# Side-chain preferences of a minibinder against a bacterial G domain-containing protein

The surface that the binder covers lies mostly toward the C-terminal end of the target, a bacterial G domain-containing protein. It combines an exposed strand edge, helical faces and neighboring loops. The binder is a 66-residue miniprotein with a short strand and several helices.

Target sequence: MEENNSGASQNNLDEQPFTITVFGKTGTGKSTTLNALFGLSCKTDPSVACTIEPQIAHFEKGHHIEKPIRVVDMPGIGESIDADMQYLPYYEKWIPETHSLVWVTQADTRAYKRDEIFLNHLLPLLHPSLFFTVALNRIDHLGVDEGEKSFDITTKQPSQAQLQILPEKIDDVYRLFKGVLKTTVLFEKHQIVPYSAVHRWGLDTLKTTIFTRRETLC

Starting binder sequence: MKEKLVIIWPFSEEEGEKFLENETGLSMFLYYYDEDLFDQFLKYVPEKYREKVKEVYERLKKERER

Predicted complex (target, then binder):
């Protein structure tokens, strides 16, 4: 007697498309990341904004993911107040439908003020069942001390010096994002994933993390 | 409060093997997992790789305790 249960409960998420929304300021490598993870294209012309319309990615049956995946590439965020106002209806449409929210930012900076401001504006729209991932791109650009080796473009590997500074970088990013998110959504350090979209390093970890849900049991 | 981990395994068989054989990537994924989350993750790991994954996690736990 379940045919009248057309309003799916949160416990029936497997019966709906798994929905990933992707946010990221211009210059963080969001388009490259979407291409690398899902084969999606916003055309690599940086003068062309990514489409406002959501893009749908489907995986073939025979992979471990048997349901269609909706990947919603959210338009440029934080470029201007007027641009943000124009996109608010899309955020209000898609964030409630989101299972996994991916916040693309870059590792090769200490300046996350625009991320902080924009995320604060989004807080009222977030629901506690979201998976929130910080996709920390451009670890290949992490600066190291003078005389230490940097990213090896031949082997496509970060240097040992770069790997050694990643935990401190993750700690800094965690404190900032946790300070903004507080208790709005569950957010722990394992939800911060360093990677390089251009060199395809760390993408396996990012993909696994994005497809992870955490539920609070009563 | 208890947390339940649900992973929609995103890999083909070949991709999953590469992920589980990539000790650096696996270490990055598990580095901040507590034991409860790790025990839940382990249930998704094919039996062939479980001992290797356990060894990686035990090493990471010791590093966090130092």
């Amino acid at each position: 007697m379940e045919e009248n249960n057309s309003g799916a409960s949160q416990n029936n998420l497997d019966e709906q498309p798994f929905t990933i929304t992707v946010f990221g300021k211009t210059g963080t490598g969001k388009s490259t990341t979407l291409n690398a993870l899902f084969g999606l294209s916003c055309k690599t012309d940086p003068s062309v904004a990514c489409t406002i319309e959501p893009q749908i990615a489907h995986f073939e049956k025979g992979h471990h993911i048997e349901k269609p995946i909706r990947v919603v590439d959210m338009p440029g965020i934080g470029e201007s107040i007027d641009a943000d106002m124009q996109y608010l209806p899309y955020y209000e449409k898609w964030i409630p439908e989101t299972h996994s929210l991916v916040w693309v930012t870059q590792a090769d900076t200490r300046a996350y003020k625009r991320d902080e401001i924009f995320l604060n504006h989004l807080l009222p729209l977030l629901h506690p069942s979201l998976f929130f991932t910080v996709a920390l791109n451009r670890i290949d650009h992490l600066g190291v001390d003078e005389g230490e080796k940097s990213f090896d473009i031949t082997t496509k590997q970060p240097s040992q010096a770069q790997l050694q500074i990643l935990p401190e970088k993750i700690d800094d990013v965690y404190r900032l994002f946790k300070g903004v998110l507080k208790t709005t959504v569950l957010f722990e350090k394992h939800q911060i994933v360093p990677y390089s979209a251009v060199h395809r390093w760390g993408l396996d970890t990012l993909k696994t993390t994005i497809f992870t849900r955490r539920e609070t049991l009563c | 409060m208890k947390e339940k981990l649900v992973i929609i395994w995103p890999f083909s068989e070949e991709e999953g093997e590469k992920f589980l054989e990539n000790e650096t990537g696996l270490s990055m994924f598990l580095y901040y997992y507590d034991e409860d989350l790790f025990d839940q993750f382990l249930k998704y790991v094919p039996e062939k790789y479980r001992e290797k994954v356990k060894e990686v996690y035990e090493r990471l736990k010791k590093e966090r305790e130092r």

All structures and outcomes here are computed, reflecting how a model sees the interface rather than any laboratory measurement. Each variant is built on the working design, the best binder so far, and compared with it. Mutations always refer to the binder.

## Loops around the binder's helices

The variant p.Trp9Leu is computed to be unfavorable. Binder Trp9 sits in the loop after the strand and rests against target His64, whereas the leucine variant cannot be placed on the target reliably. The smaller side chain may fail to replace the ring's broad surface.

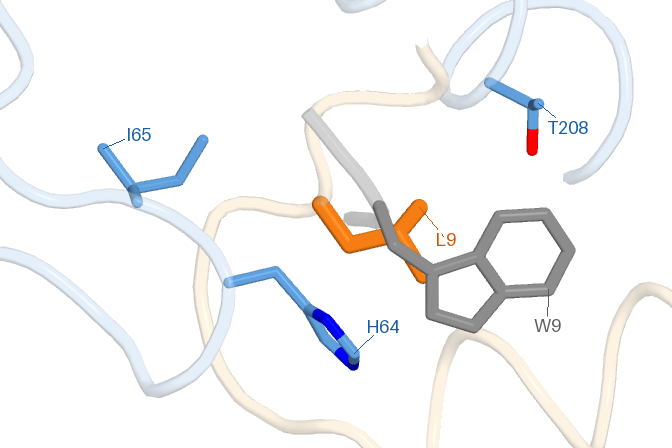
The p.Trp9Leu site with target His64, Ile65 and Thr208, showing the old side chain in gray, the new one in orange and target residues in blue. In every panel, a dashed line is a polar contact in that particular model; the text goes by what most predictions agree on, which may be fewer bonds.

With p.Tyr33Ser, predicted affinity falls sharply. Binder Tyr33, in the loop after the second helix, lies against target His190. Serine keeps a hydroxyl but lacks the ring that probably supports this contact, and the binding mode becomes uncertain.

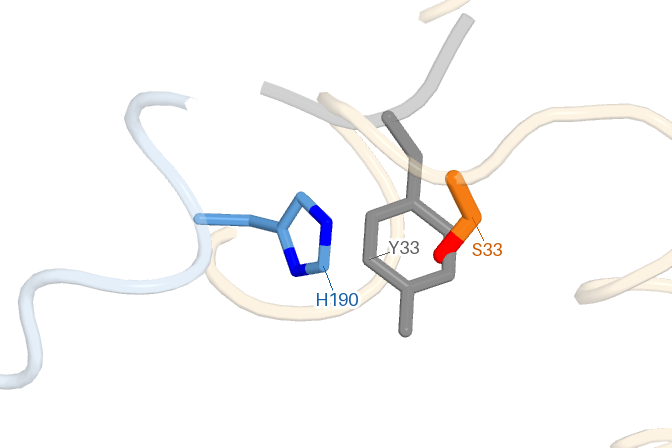
The p.Tyr33Ser site with target His190.

The mutation p.Ser12Pro leaves predicted affinity about the same. Serine in this binder loop has no consistent partner, while proline meets target Asp204. The added contact brings no evident benefit, and Ser12 stays.

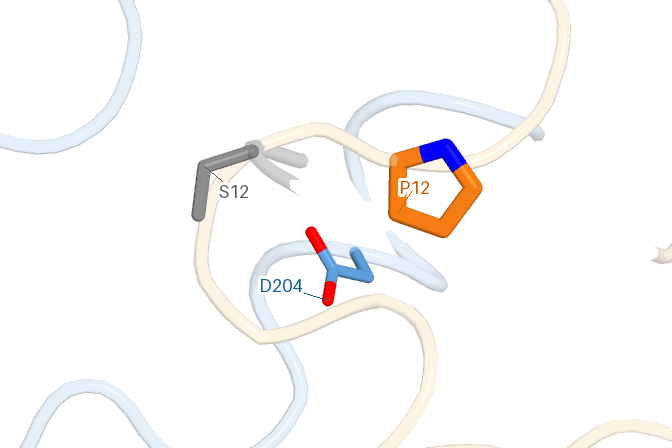
The p.Ser12Pro site with target Asp204, the old binder superposed on the new pose.

Together, p.Lys2Ser and p.Tyr32Ser are predicted to diminish binding greatly. Binder Lys2, near the N-terminus, forms a backbone hydrogen bond with target Leu217, and loop residue Tyr32 nestles against target Ile170, Lys189 and His190. No dependable complex emerges for the variant. Losing the aromatic ring is a plausible cause, but the mutations are not separated.

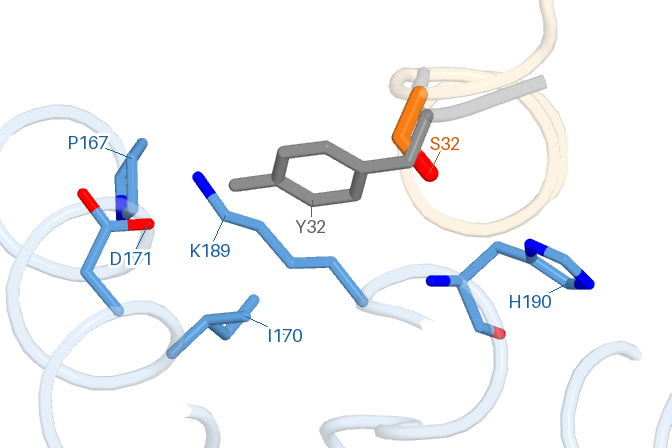
The p.Tyr32Ser site with target Pro167, Ile170, Asp171, Lys189 and His190.

## The target surface near Glu188, His190 and Arg214

The variant p.Leu37Phe comes out behind in the prediction. Leu37, in the binder's third helix, only grazes target His190 and Arg214. With phenylalanine the model settles on no clear arrangement, perhaps because the rigid ring fits this margin poorly.

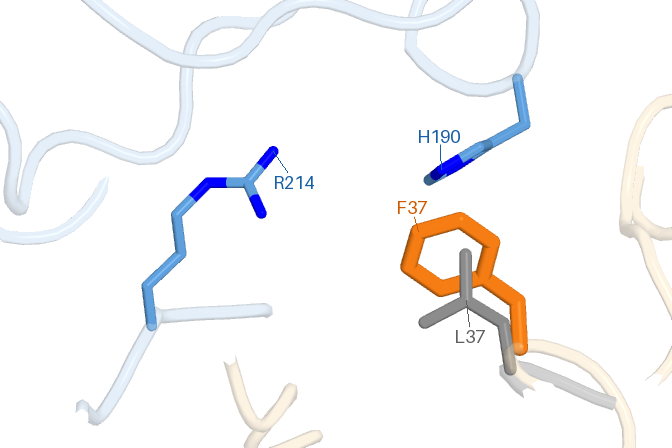
The p.Leu37Phe site with target His190 and Arg214.

Predicted affinity rises markedly with p.Glu3Arg, which enters the working design. Just before the binder's strand, Glu3 forms a salt bridge with target Arg214. Arginine pairs with target Glu188 instead and also lies against Leu186, while binder Lys4 gains contact with target Glu215. Arginine's length probably lets it combine a charge pair with nonpolar packing.

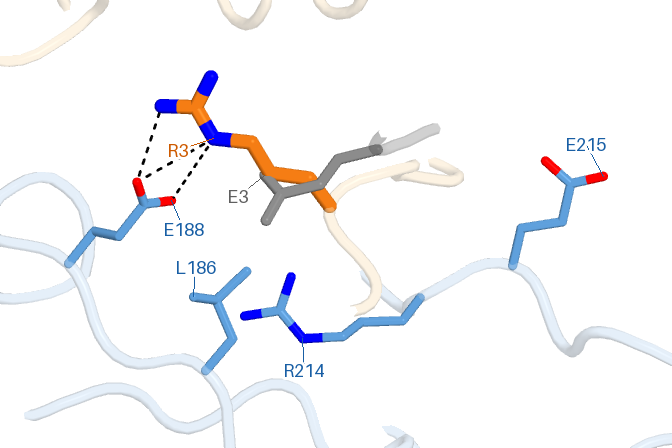
The p.Glu3Arg site with target Leu186, Glu188, Arg214 and Glu215.

## The target helix spanning Asp204 to Phe211

The pair p.Trp9His and p.Phe29Ser is computed to be strongly unfavorable. Binder Trp9 now only brushes target His64, while Phe29, in the second helix, covers target Thr205 and Thr208. Both mutations shrink large side chains, and the variant has no well-defined placement. Either could be responsible.

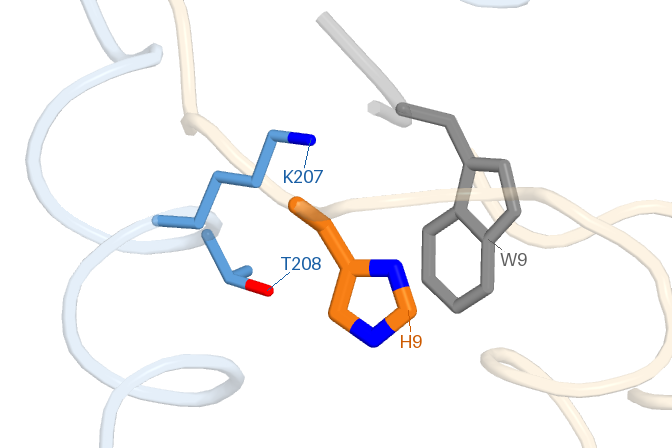
The p.Trp9His site with target Lys207 and Thr208, the variant superposed on the earlier pose.

Combining p.Phe11Ala with p.Phe19Tyr also comes out far behind in the prediction. Binder Phe11, in a loop, contacts target Asp204 and Thr208, and Phe19, in the first helix, also meets Asp204. Alanine removes a ring and tyrosine adds a hydroxyl that may be awkward to bury, but the unresolved complex cannot show which matters more.

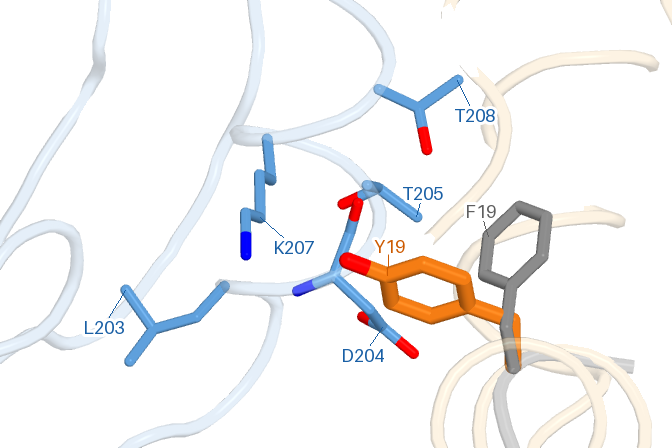
The p.Phe19Tyr site with target Leu203, Asp204, Thr205, Lys207 and Thr208, the variant superposed on the earlier pose.

## The binder's second helix and its adjoining loop

The mutation p.Met28Val is predicted to boost binding and is carried forward. In the binder's second helix, methionine touches target Trp201, whereas valine meets both Trp201 and Pro194. Binder Tyr31 gains contact with target Pro167, and Tyr32 gains hydrogen bonds to the Pro167 backbone and to Asp171. The compact side chain may let this whole segment sit closer.

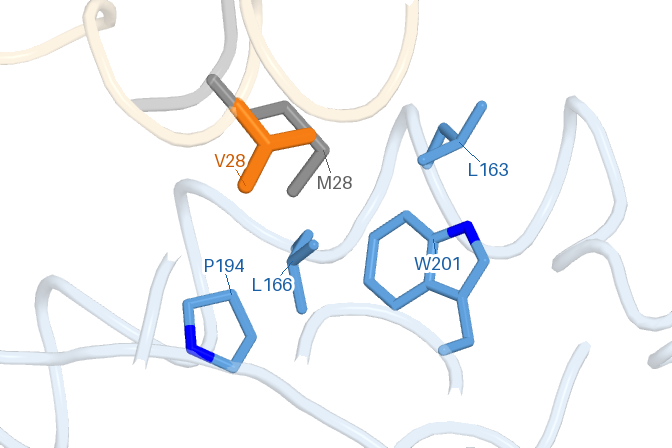
The p.Met28Val site with target Leu163, Leu166, Pro194 and Trp201.

With p.Tyr32Leu, predicted affinity falls steeply. The binder's tyrosine combines those new hydrogen bonds with packing against target Ile170, Lys189 and His190. Leucine is hydrophobic but has neither ring nor hydroxyl, and the model finds no convincing complex. Greasy bulk alone appears insufficient here.

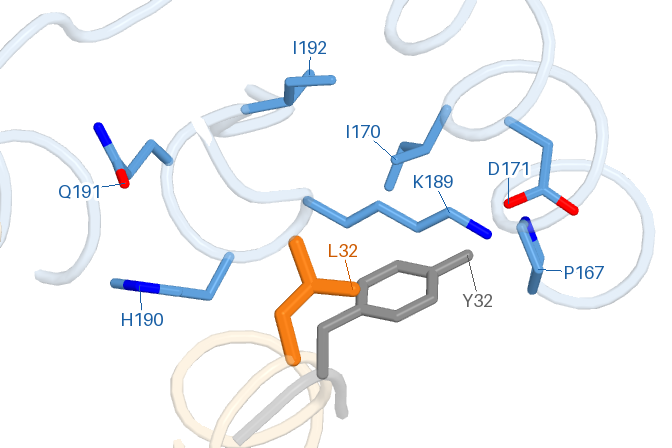
The p.Tyr32Leu site with target Pro167, Ile170, Asp171, Lys189, His190 and their neighbors, the variant superposed on the earlier pose.

## The paired strands and flanking contacts

The double variant p.Lys2Ile with p.Glu15Arg is computed to be highly unfavorable. Binder position 2 trades contact with target Leu217 for Arg214. Glu15, in the binder's first helix, has no regular partner, but arginine brings a positive charge close to target Lys207. Binder Pro10 loses target Lys207 and Phe211, and Phe11 loses Asp204. Repulsion may displace the loop, although neither mutation is tested alone.

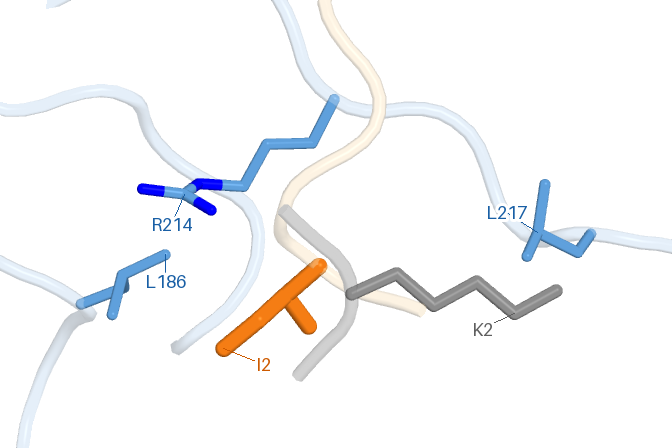
The p.Lys2Ile site with target Leu186, Arg214 and Leu217.

The conservative mutation p.Leu5Ile is computed to be roughly neutral and is not retained. In the binder's strand, leucine contacts target Phe131 and Thr212, while isoleucine keeps only Thr212. Binder Arg3 adds packing against target Glu188 and Lys4 gains a backbone hydrogen bond with Glu215, so gains and losses may cancel.

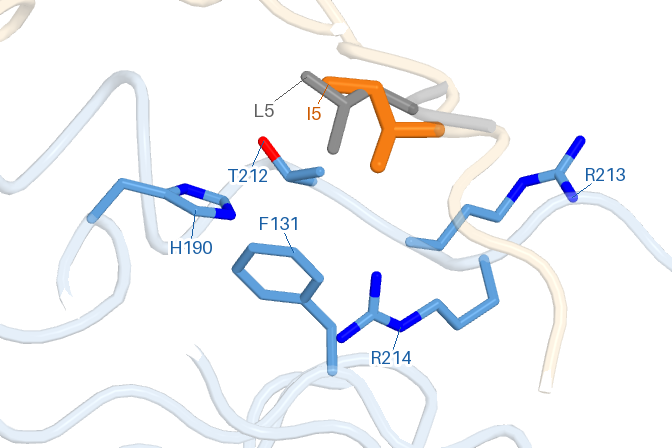
The p.Leu5Ile site with target Phe131, His190, Thr212, Arg213 and Arg214.

The variant p.Trp9Pro is predicted to diminish binding severely, and its position on the target becomes doubtful. Binder Trp9 makes only glancing contact with target His64 and Ile65, which hardly explains the result. Since leucine is also unfavorable, tryptophan may help shape the loop, which proline would additionally constrain.

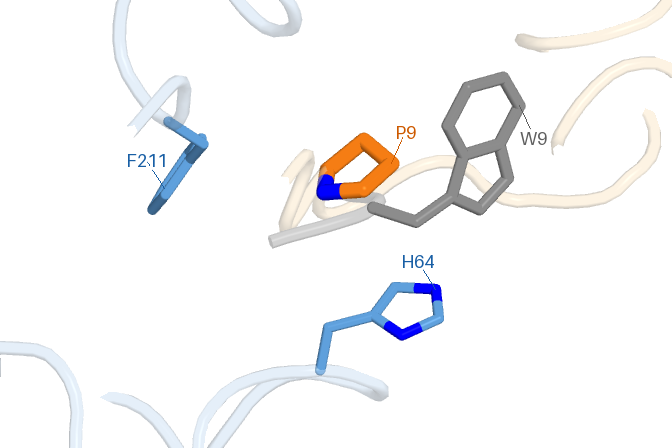
The p.Trp9Pro site with target His64 and Phe211.

Predicted affinity falls a long way with p.Glu15Tyr. Unlike the uninvolved glutamate, the binder's tyrosine skims target Asp204 and Lys207. Binder Ile8 gains contact with target Arg213, and Trp9 with Lys207 and Phe211, but Pro10 and Phe11 lose the same contacts as in the Arg15 variant. Because tyrosine is uncharged, added bulk or loss of the acid offers a better shared explanation than repulsion alone.

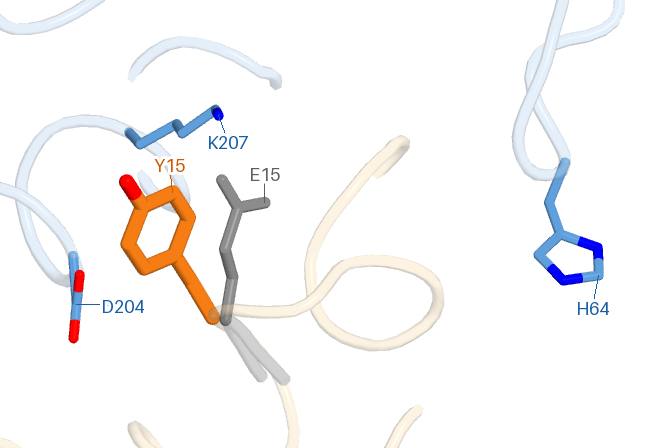
The p.Glu15Tyr site with target His64, Asp204 and Lys207.

Paired, p.Lys4Arg and p.Phe41Met come out far behind in the prediction. Binder Arg4 keeps lysine's contact with target Glu215 and adds a backbone hydrogen bond, while methionine in the third helix loses phenylalanine's faint contact with target Thr208. Elsewhere, binder Ser12 leaves target His64, and Tyr32 loses its hydrogen bonds to Pro167 and Asp171. These distant losses suggest a shift in the binder that cannot be assigned to either mutation.

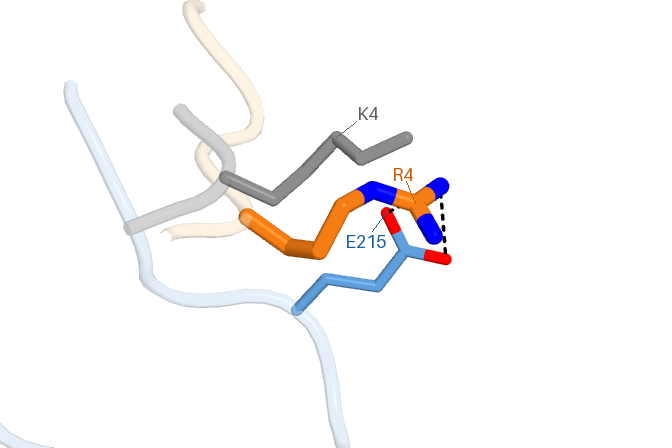
The p.Lys4Arg site with target Glu215.

## Packing at the interface and within the binder

The mutation p.Leu37Glu is computed to be very unfavorable. Binder Leu37 now rests against target His190, and glutamate leaves the complex ill-defined. A charge is probably costly here, especially near target Glu188. Alongside the phenylalanine result, this suggests that both size and nonpolar character matter.

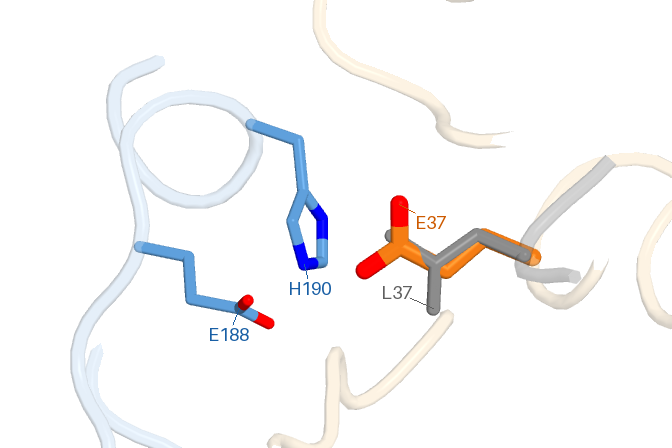
The p.Leu37Glu site with target Glu188 and His190, the variant superposed on the earlier pose.

With p.Pro10Val, predicted affinity falls substantially. The binder's proline fits against target Lys207 and Phe211, while valine yields no trustworthy arrangement. Their sizes are similar, so proline's ring shape and backbone restraint probably account for the difference.

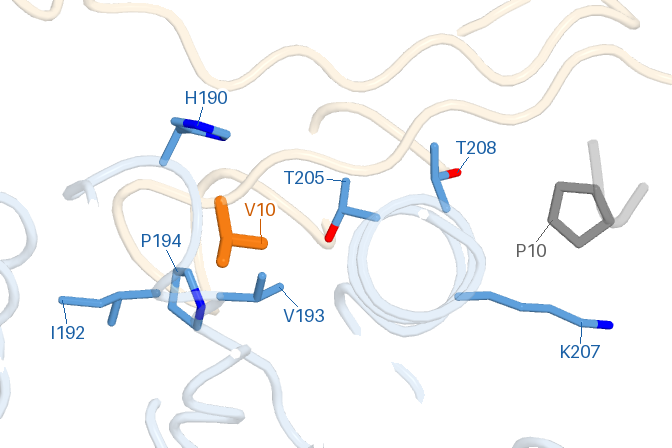
The p.Pro10Val site with target Thr205, Lys207, Thr208 and nearby residues, the variant superposed on the earlier pose.

The combination of p.Leu5Ile and p.Leu60Ala comes out ahead in the prediction, and both are kept. Binder Ile5 again retains target Thr212 and gives up Phe131. Binder Lys4 gains the backbone hydrogen bond with target Glu215, and Ile7 gains contact with Thr208. Position 60, in the fourth helix, has no lasting target contact as either residue. Since p.Leu5Ile alone is neutral, alanine may contribute indirectly or in concert with it, but the contacts do not explain how.

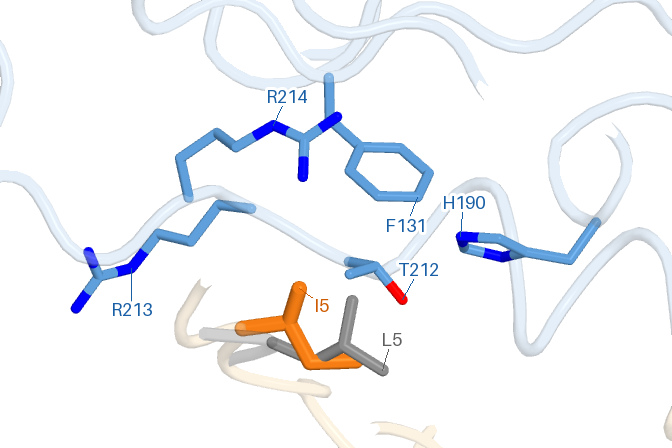
The p.Leu5Ile site with target Phe131, His190, Thr212, Arg213 and Arg214.

## What the target favors

The best design carries p.Glu3Arg, p.Leu5Ile, p.Met28Val and p.Leu60Ala. It comes out far ahead of the starting binder in the prediction, with a confidently modelled interface.

Final binder sequence: MKRKIVIIWPFSEEEGEKFLENETGLSVFLYYYDEDLFDQFLKYVPEKYREKVKEVYERAKKERER

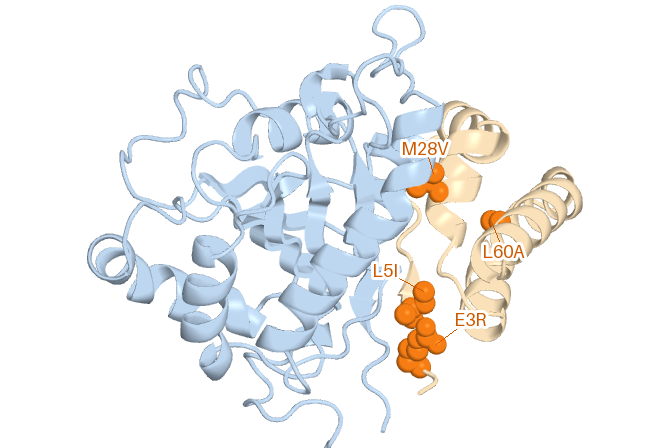
The final complex, with the target in pale blue, the binder in pale orange and side chains that differ from the start as orange spheres.

The modelled interface rests on a strand pairing, in which binder Lys4, Val6 and Ile8 form backbone hydrogen bonds with target Glu215, Arg213 and Phe211. Beside it, the predictions favor arginine at binder position 3, reaching target Leu186 and Glu188, and accept leucine or isoleucine at position 5. They favor Trp9 and Pro10 in the following loop. Binder Phe11, Phe19 and Phe29 cover target Asp204, Thr205 and Thr208, although their importance is inferred only from paired mutations.

Elsewhere on the binder, the predictions favor compact, nonpolar valine at position 28 against target Pro194 and Trp201. Position 32 suits tyrosine, which both packs and hydrogen-bonds, while Tyr33 and Leu37 provide an aromatic ring and a medium-sized aliphatic group against target His190. The predictions argue against stripping these rings, placing charge or extra bulk at position 37, and replacing Glu15 with a large side chain near target Lys207.